# Mutations in a helical minibinder against a mitochondrial cardiolipin hydrolase

The target was mitochondrial cardiolipin hydrolase from Hydroidolina.

Target sequence: MLTASNVWTAVKLSTSAFRNKLCPDSTIVLFFPDLSYPCKWYLNDKPCPNKSCKFLHKPSSLGYLMNCLNQTIFSIDVCIFVITSQDLSEILIKLHKKGVIVRIITDYEKMDLNNSQIEQFRANGIQVRHDKTSFLMHHKFAIIDGKTLINGSFNWTNQAITGNQENLIITNNQLLIKPFKDQFEKLWIMYKP

Starting binder, 63 residues: MTDKEELEEILEYLEERLTTNEENRKQAKKRYKQLKEEGEPEEIIDAIRKFFKKVDKKVEEQE

Computed backbone of the complex, before any changes:
Amino acid sequence: MLTASNVWTAVKLSTSAFRNKLCPDSTIVLFFPDLSYPCKWYLNDKPCPNKSCKFLHKPSSLGYLMNCLNQTIFSIDVCIFVITSQDLSEILIKLHKKGVIVRIITDYEKMDLNNSQIEQFRANGIQVRHDKTSFLMHHKFAIIDGKTLINGSFNWTNQAITGNQENLIITNNQLLIKPFKDQFEKLWIMYKP
Amino acid sequence: MTDKEELEEILEYLEERLTTNEENRKQAKKRYKQLKEEGEPEEIIDAIRKFFKKVDKKVEEQE
């Protein structure tokens, strides 16, 4: 006999973390800015309680990116020059708390730009490395599970989400992903504390 | 590609990283426990369990 509780449980149990709904076997391109910052209720598929909500209630590039990140199963390698977005940082922390292996390479600045996010990552036990030279680690890419590359002009900042003109490619093309895996490992070793 | 096949590719990608770093092994085993608690299909859970047995054996042989 199926009850309302059993129906929800059955639907939840039939959903695999390996579903490929939002990270296709091909290549997609996202452009920023989004029209406005997406509503947190909309992003979570929940009715928004505020009828005069000023946030975006439509599909967005940020929403697509967040869904791809949330589908990480075992590992994510992040090589991003500037990370200041609280929403994107919280996804990495949530993944780490679930046991996903998270590695972060970012640029270190004694000023506050990246600093509070770096401290938050490290306080949660996330491995963070950075370049200390006078030159920039200016990459903006991530690798999900060794199978998906995210790459483009897009720093993980609110300015990039709603202000800047940005491009972001998300691809499962292994010919593209392999050199980025090698580059990440090279920098990871180079930036060993 | 099936879910099991995709999983096996992901696990193969991680194998060296897990055999050479204890903290990575701890994280991956934590993820396995969480996936089991969330009710992932038994075929998937069994594949992960067998993979970790292989990793543990390789670590033991390296010591």
């Amino acid at each position: 006999m199926l009850t309302a509780s059993n129906v929800w449980t059955a639907v939840k149990l039939s959903t695999s973390a390996f579903r490929n709904k939002l990270c296709p076997d091909s290549t997609i391109v996202l452009f920023f800015p989004d029209l406005s910052y997406p509503c947190k209720w909309y992003l979570n598929d929940k009715p928004c309680p505020n009828k005069s909500c000023k946030f975006l209630h439509k599909p967005s590039s940020l929403g697509y990116l967040m869904n791809c990140l949330n589908q990480t199963i075992f590992s994510i390698d992040v090589c991003i020059f500037v990370i200041t977005s609280q929403d994107l940082s919280e996804i990495l922390i949530k993944l780490h708390k679930k046991g996903v292996i998270v590695r972060i390479i970012t640029d270190y600045e004694k000023m506050d730009l990246n600093n509070s996010q770096i401290e938050q990552f490290r306080a949660n036990g996330i491995q963070v490395r950075h370049d200390k030279t006078s030159f920039l680690m200016h990459h903006k890419f991530a690798i999900i599970d060794g199978k998906t590359l995210i790459n483009g002009s897009f720093n993980w900042t609110n300015q990039a989400i709603t202000g800047n003109q940005e491009n972001l490619i998300i691809t499962n093309n292994q010919l593209l992903i392999k050199p980025f895996k090698d580059q990440f490992e090279k920098l990871w070793i180079m930036y060993k504390p | 590609m099936t879910d099991k096949e995709e999983l096996e590719e992901i696990l193969e990608y991680l194998e060296e990283r897990l055999t050479t770093n204890e903290e990575n092994r701890k994280q991956a085993k934590k993820r396995y426990k969480q996936l089991k608690e969330e009710g992932e299909p038994e075929e998937i859970i069994d594949a992960i369990r067998k993979f970790f047995k292989k990793v543990d054996k390789k670590v033991e042989e390296q010591e």

The site centred on target Phe74, in a loop beside strands bearing Ser75, Asp77, Ile101 and Arg103. Binder helix 1 ran across it from target Lys147, helix 2 followed target His96 to Val100, and helix 3 also reached Phe74. All structures and binding effects were computed, not measured. Each mutant was compared with its parent, the best design up to that point.

## Leucine 7 to isoleucine

Binder Leu7, in helix 1, rested against target Phe18 and Phe74. Upon mutation to isoleucine, the complex was predicted to form far less readily. No reliable pose emerged, so contacts could not explain the result, though isoleucine branches close to the backbone and may have fitted the helix poorly.

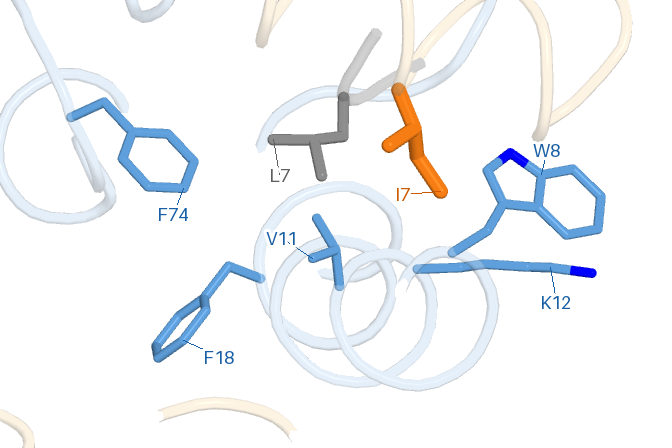
Leucine 7 to isoleucine, with the old side chain gray, the new one orange, and target residues including Phe18 and Phe74 blue. These views use one predicted model apiece and draw its polar contacts as dashes; the text counts only contacts that most of the models share.

## Leucine 14 to proline

Binder Leu14, further along helix 1, lay against target Phe74 and Ser75. The consequence of proline here was worse predicted binding. Pro14 kept both contacts and some others formed, but binder Leu7 and Ile10 lost Phe74, and binder Glu6 lost target Lys147. Proline cannot donate a backbone hydrogen bond and probably distorted the helix.

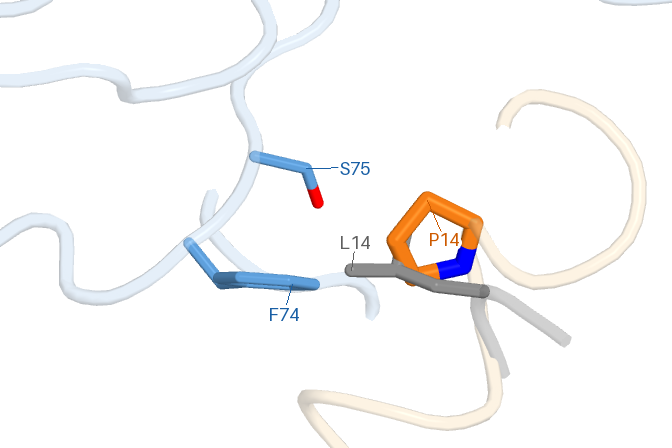
Leucine 14 to proline, with target Phe74 and Ser75.

## Glutamate 6 to arginine

Binder Glu6, in helix 1, touched target Lys147 without forming a salt bridge. The arginine mutant showed a gain in predicted affinity and became the parent. Arg6 made no lasting target contact. Binder Gln27 gained target Ile101, while several contacts lapsed, including the hydrogen bond from binder Tyr13 to target Asp77. These changes did not explain the gain; arginine may have eased repulsion within the binder's very acidic first helix.

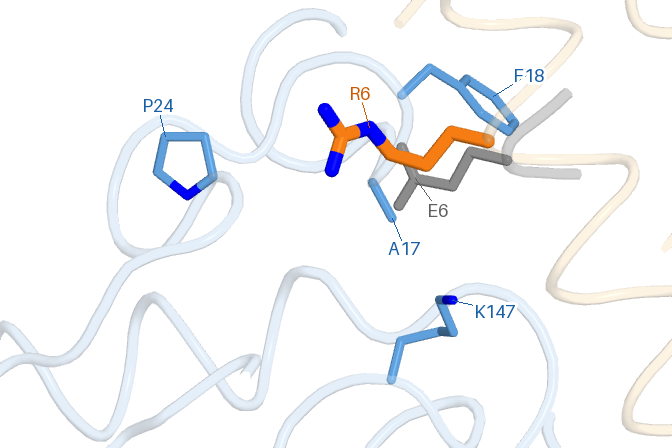
Glutamate 6 to arginine, with target Ala17, Phe18, Pro24 and Lys147.

## Leucine 7 to isoleucine, alongside Arg6

In the new parent, binder Leu7 only grazed target Phe74. When isoleucine was introduced, modelled binding was again far looser, with no dependable pose. Such a light contact hardly accounted for the loss, which suggested that leucine's shape mattered to the binder's own structure.

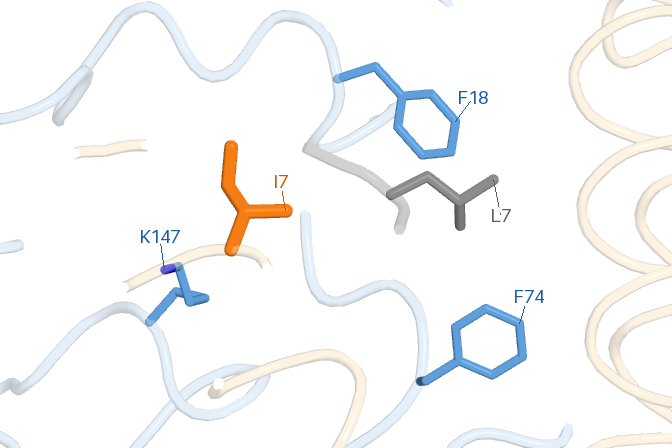
Leucine 7 to isoleucine, laid onto the parent's pose, with target Phe18, Phe74 and Lys147.

## Leucine 14 to serine

Binder Leu14 still sat against target Phe74 and Ser75. With serine, computed affinity worsened greatly. Ser14 merely brushed both residues, and binder Ala28 lost Phe74, although binder Asn24 gained a hydrogen bond to target Gln127. A small polar side chain probably could not replace leucine's hydrophobic cover of the aromatic ring and, like proline, suited a helix less well.

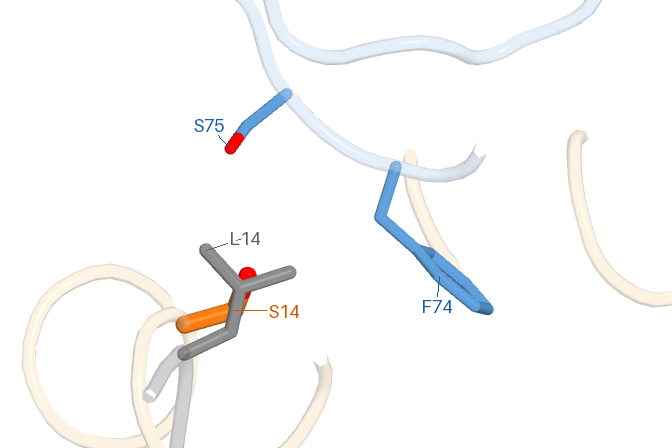
Leucine 14 to serine, with target Phe74 and Ser75.

## Arginine 17 to tyrosine

Binder Arg17, in helix 1, formed a salt bridge with target Asp77 while lying near the like charge of target Arg103. Upon mutation to tyrosine, the complex was expected to form far less readily, and the binder could not be placed with confidence. Losing the salt bridge likely outweighed any relief from repulsion.

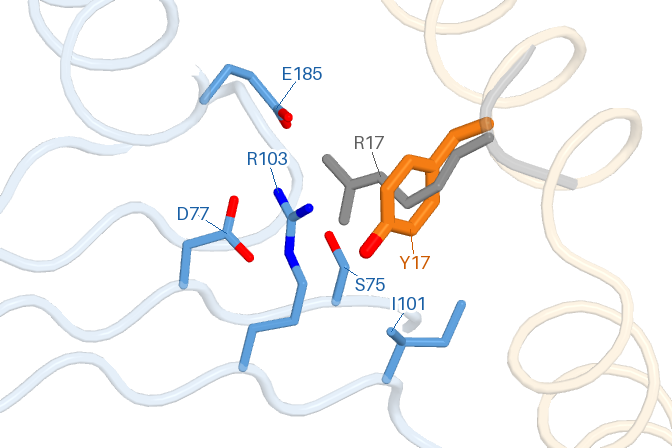
Arginine 17 to tyrosine, laid onto the parent's pose, with target Asp77, Arg103 and Glu185.

## Arginine 17 to methionine

Binder Arg17, the partner of target Asp77, was next changed to methionine. The consequence for predicted binding was a steep decline, and no trustworthy pose resulted. Methionine is long and flexible like arginine but uncharged, so reach alone appeared insufficient opposite this carboxylate.

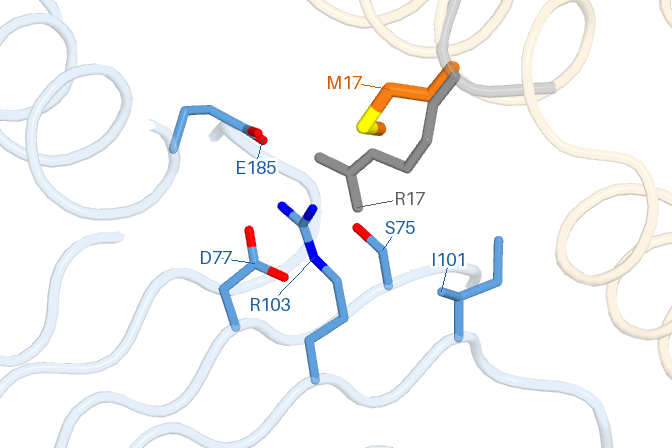
Arginine 17 to methionine, laid onto the parent's pose, with target Asp77, Arg103 and Glu185.

## Glutamate 9 to phenylalanine

Binder Glu9, in helix 1, made a salt bridge with target Lys147. The phenylalanine mutant showed a large loss of predicted affinity. Its placement was uncertain, but exchanging a charge partner for a bulky hydrophobic ring plausibly suited this polar part of the site poorly.

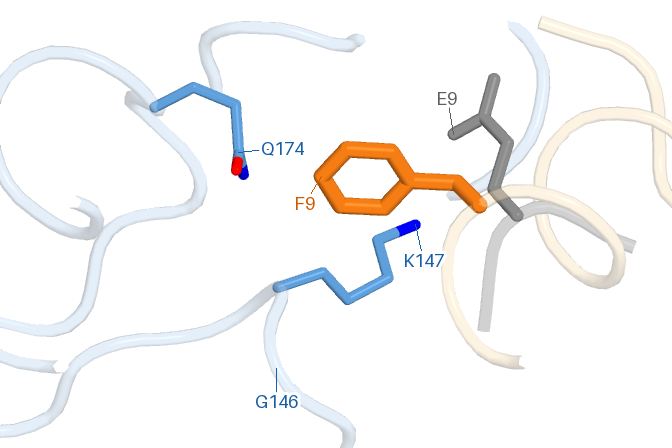
Glutamate 9 to phenylalanine, with target Gly146, Lys147 and Gln174.

## Glutamine 34 to valine

Binder Gln34, in helix 2, leaned on target Lys98. When valine was introduced, modelled binding tightened, and this mutant, which retained Arg6, became the parent. Val34 still touched Lys98, and binder Glu38 gained a salt bridge to that lysine. Binder Tyr13 recovered its hydrogen bond to target Asp77, and binder Leu35 its contact with target Phe74. The compact nonpolar valine may have supported the lysine's hydrocarbon stem while leaving its charged tip free for Glu38.

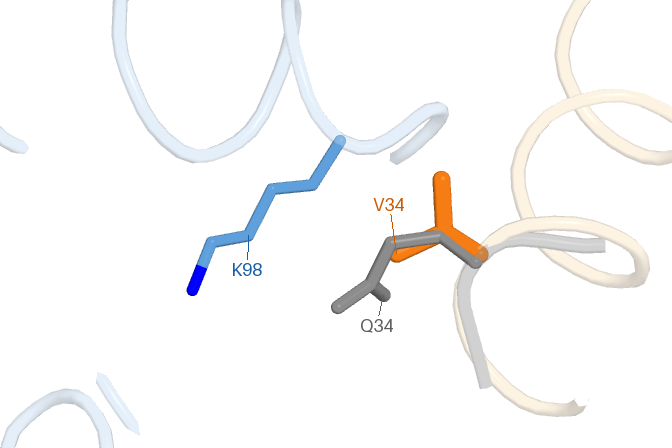
Glutamine 34 to valine, with target Lys98.

## Glutamine 27 to serine

Binder Gln27, in helix 2, hydrogen-bonded to the target backbone at His96 and Val100 and to the His96 side chain, and lay against Gly99, Val100 and Ile101. With serine, computed affinity worsened. Ser27 only skimmed Gly99 and Ile101, apparently being too short to reach glutamine's hydrogen-bonding partners.

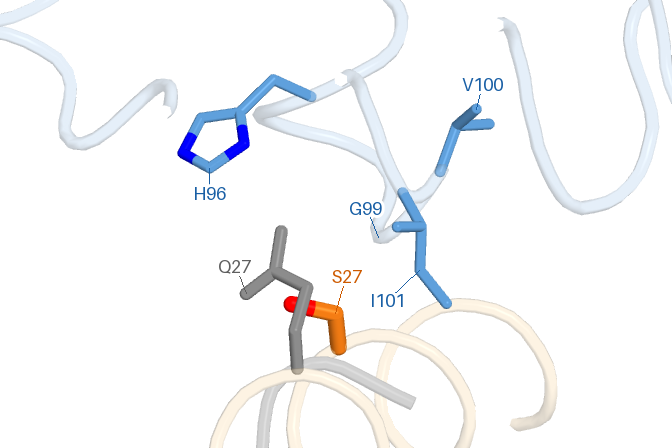
Glutamine 27 to serine, with target His96, Gly99, Val100 and Ile101.

## Glutamine 27 to glutamate

The amide of binder Gln27 bonded to target His96 and Val100. Upon mutation to glutamate, the complex was predicted to form far less readily, and no reliable pose was found. Glutamate has the same length but, when charged, cannot donate hydrogen bonds. A negative charge facing backbone carbonyls could explain why it fared worse than serine.

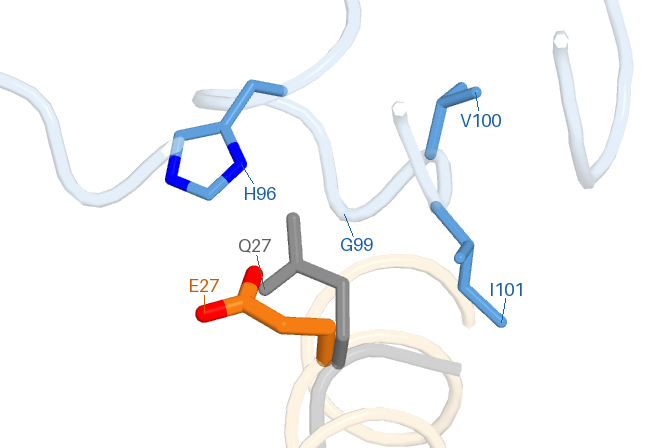
Glutamine 27 to glutamate, laid onto the parent's pose, with target His96, Gly99, Val100 and Ile101.

## Glutamate 9 to valine

Binder Glu9 remained paired with target Lys147 in this parent. Valine here resulted in worse predicted binding. Val9 touched the lysine but could not form a salt bridge; binder Leu14 also lost target Ser75, and binder Arg17 lost a salt bridge that the parent made with target Glu185. Together with the phenylalanine mutant, this suggested that Lys147 called for an opposite charge.

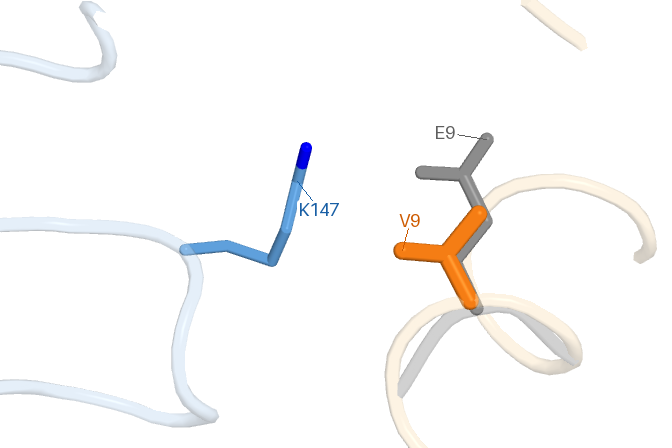
Glutamate 9 to valine, with target Lys147.

## Glutamate 40 to tryptophan

Binder Glu40, in the loop between helices 2 and 3, had no persistent target contact in the parent. The tryptophan mutant was roughly at parity in predicted affinity and was not carried forward. Trp40 settled against target Phe18 and Ile73, but the salt bridge from binder Glu38 to target Lys98 disappeared, perhaps cancelling the benefit.

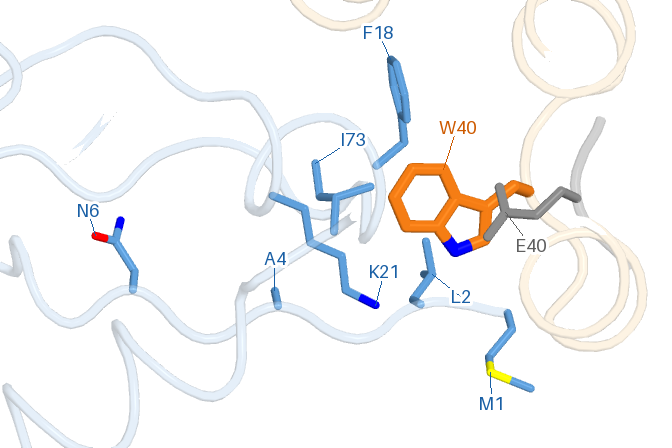
Glutamate 40 to tryptophan, with target residues including Phe18, Lys21 and Ile73.

## Arginine 31 to methionine

Binder Arg31, in helix 2, hydrogen-bonded to the target backbone at Ile73 and Lys98 and lay along Phe74, Gly99 and Val100. When methionine was introduced, modelled binding became far looser, with no credible pose. Methionine could mimic arginine's nonpolar stem, but lacked the hydrogen-bond donors that probably tied the binder to both stretches of backbone.

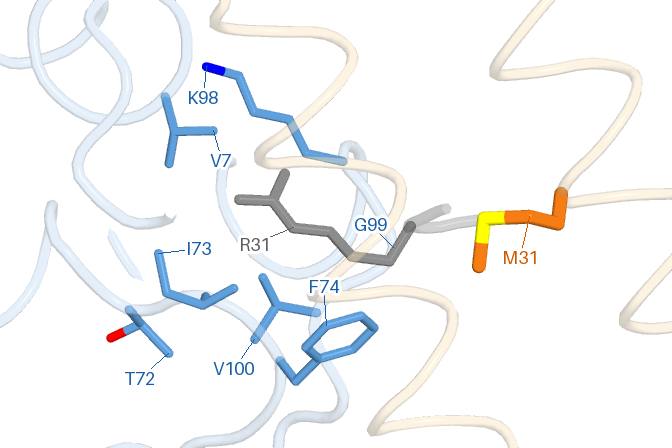
Arginine 31 to methionine, laid onto the parent's pose, with target Ile73, Phe74, Lys98 and Val100.

## Arginine 17 to histidine

In this parent, binder Arg17 made salt bridges with target Asp77 and Glu185 and touched target Arg103. With histidine, computed affinity worsened sharply. The pose shifted, leaving His17 in faint contact with Glu185, and binder Leu7, Tyr13 and Leu14 lost their links to target Phe74, Asp77 and Ser75, respectively. Histidine is shorter and mostly neutral; as with tyrosine and methionine, the likely deficit was a far-reaching positive charge.

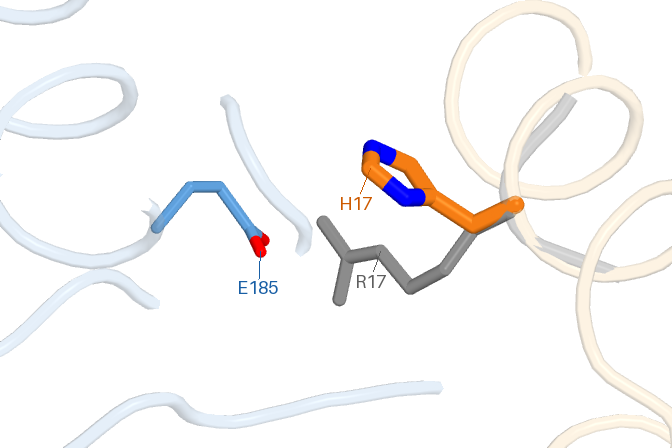
Arginine 17 to histidine, with the old binder laid onto the new pose and target Glu185 drawn.

## Aspartate 3 to threonine

Binder Asp3, near the start of helix 1, had no stable contact with the target. Upon mutation to threonine, the complex was expected to form about as readily, and the parent was kept. Thr3 brushed target Arg19, and binder Tyr13 lost its hydrogen bond to target Asp77. Position 3 seemed peripheral to the interface.

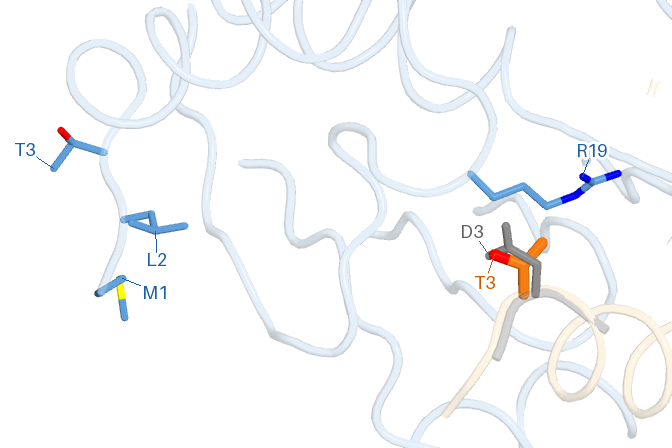
Aspartate 3 to threonine, with target Met1, Leu2, Thr3 and Arg19.

## Glutamate 40 to asparagine

Binder Glu40, still without a regular target partner, was changed to asparagine. The consequence was far worse predicted binding, with no dependable pose. Contacts did not explain this, nor did loss of charge alone, since tryptophan had been tolerated. Asparagine may have altered the loop's conformation.

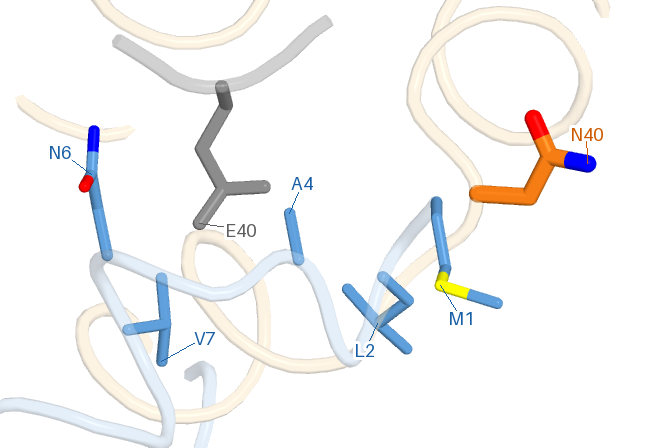
Glutamate 40 to asparagine, laid onto the parent's pose, with target Met1, Leu2, Ala4, Asn6 and Val7.

## The design with Arg6 and Val34

The best design carried glutamate 6 to arginine and glutamine 34 to valine. It was predicted to bind far better than the starting binder, and its interface was modelled with confidence.

Final sequence: MTDKERLEEILEYLEERLTTNEENRKQAKKRYKVLKEEGEPEEIIDAIRKFFKKVDKKVEEQE

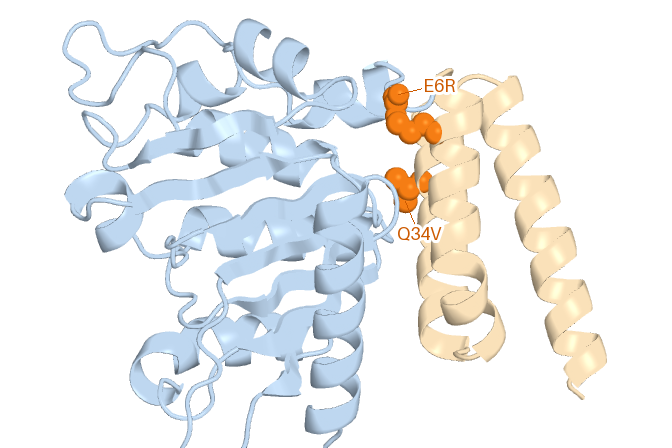
The whole final complex, with the target pale blue, the binder pale orange, and the side chains that differ from the start as orange spheres.

## What the predictions favored

The predictions favored a hydrophobic cradle for target Phe74, formed by binder Leu7, Ile10, Leu11, Leu14, Ala28, Leu35 and Ile48, with leucine preferred at 7 and 14. Around it they favored matched charges: binder Glu9 for target Lys147, and binder Arg17 for target Asp77 and Glu185. On helix 2, they favored long hydrogen-bond donors, Gln27 and Arg31, to reach the target backbone, and a compact nonpolar Val34 with Glu38 to engage target Lys98. Arginine was preferred to glutamate at binder position 6 despite making no lasting contact.

In the binder, the predictions argued against isoleucine at 7, proline or serine at 14, uncharged replacements at 9, 17 or 31, and a short or acidic side chain at 27. Threonine at 3 and tryptophan at 40 brought no clear predicted benefit, and asparagine at 40 was strongly disfavored, so even positions without target contacts could not be assumed free to change.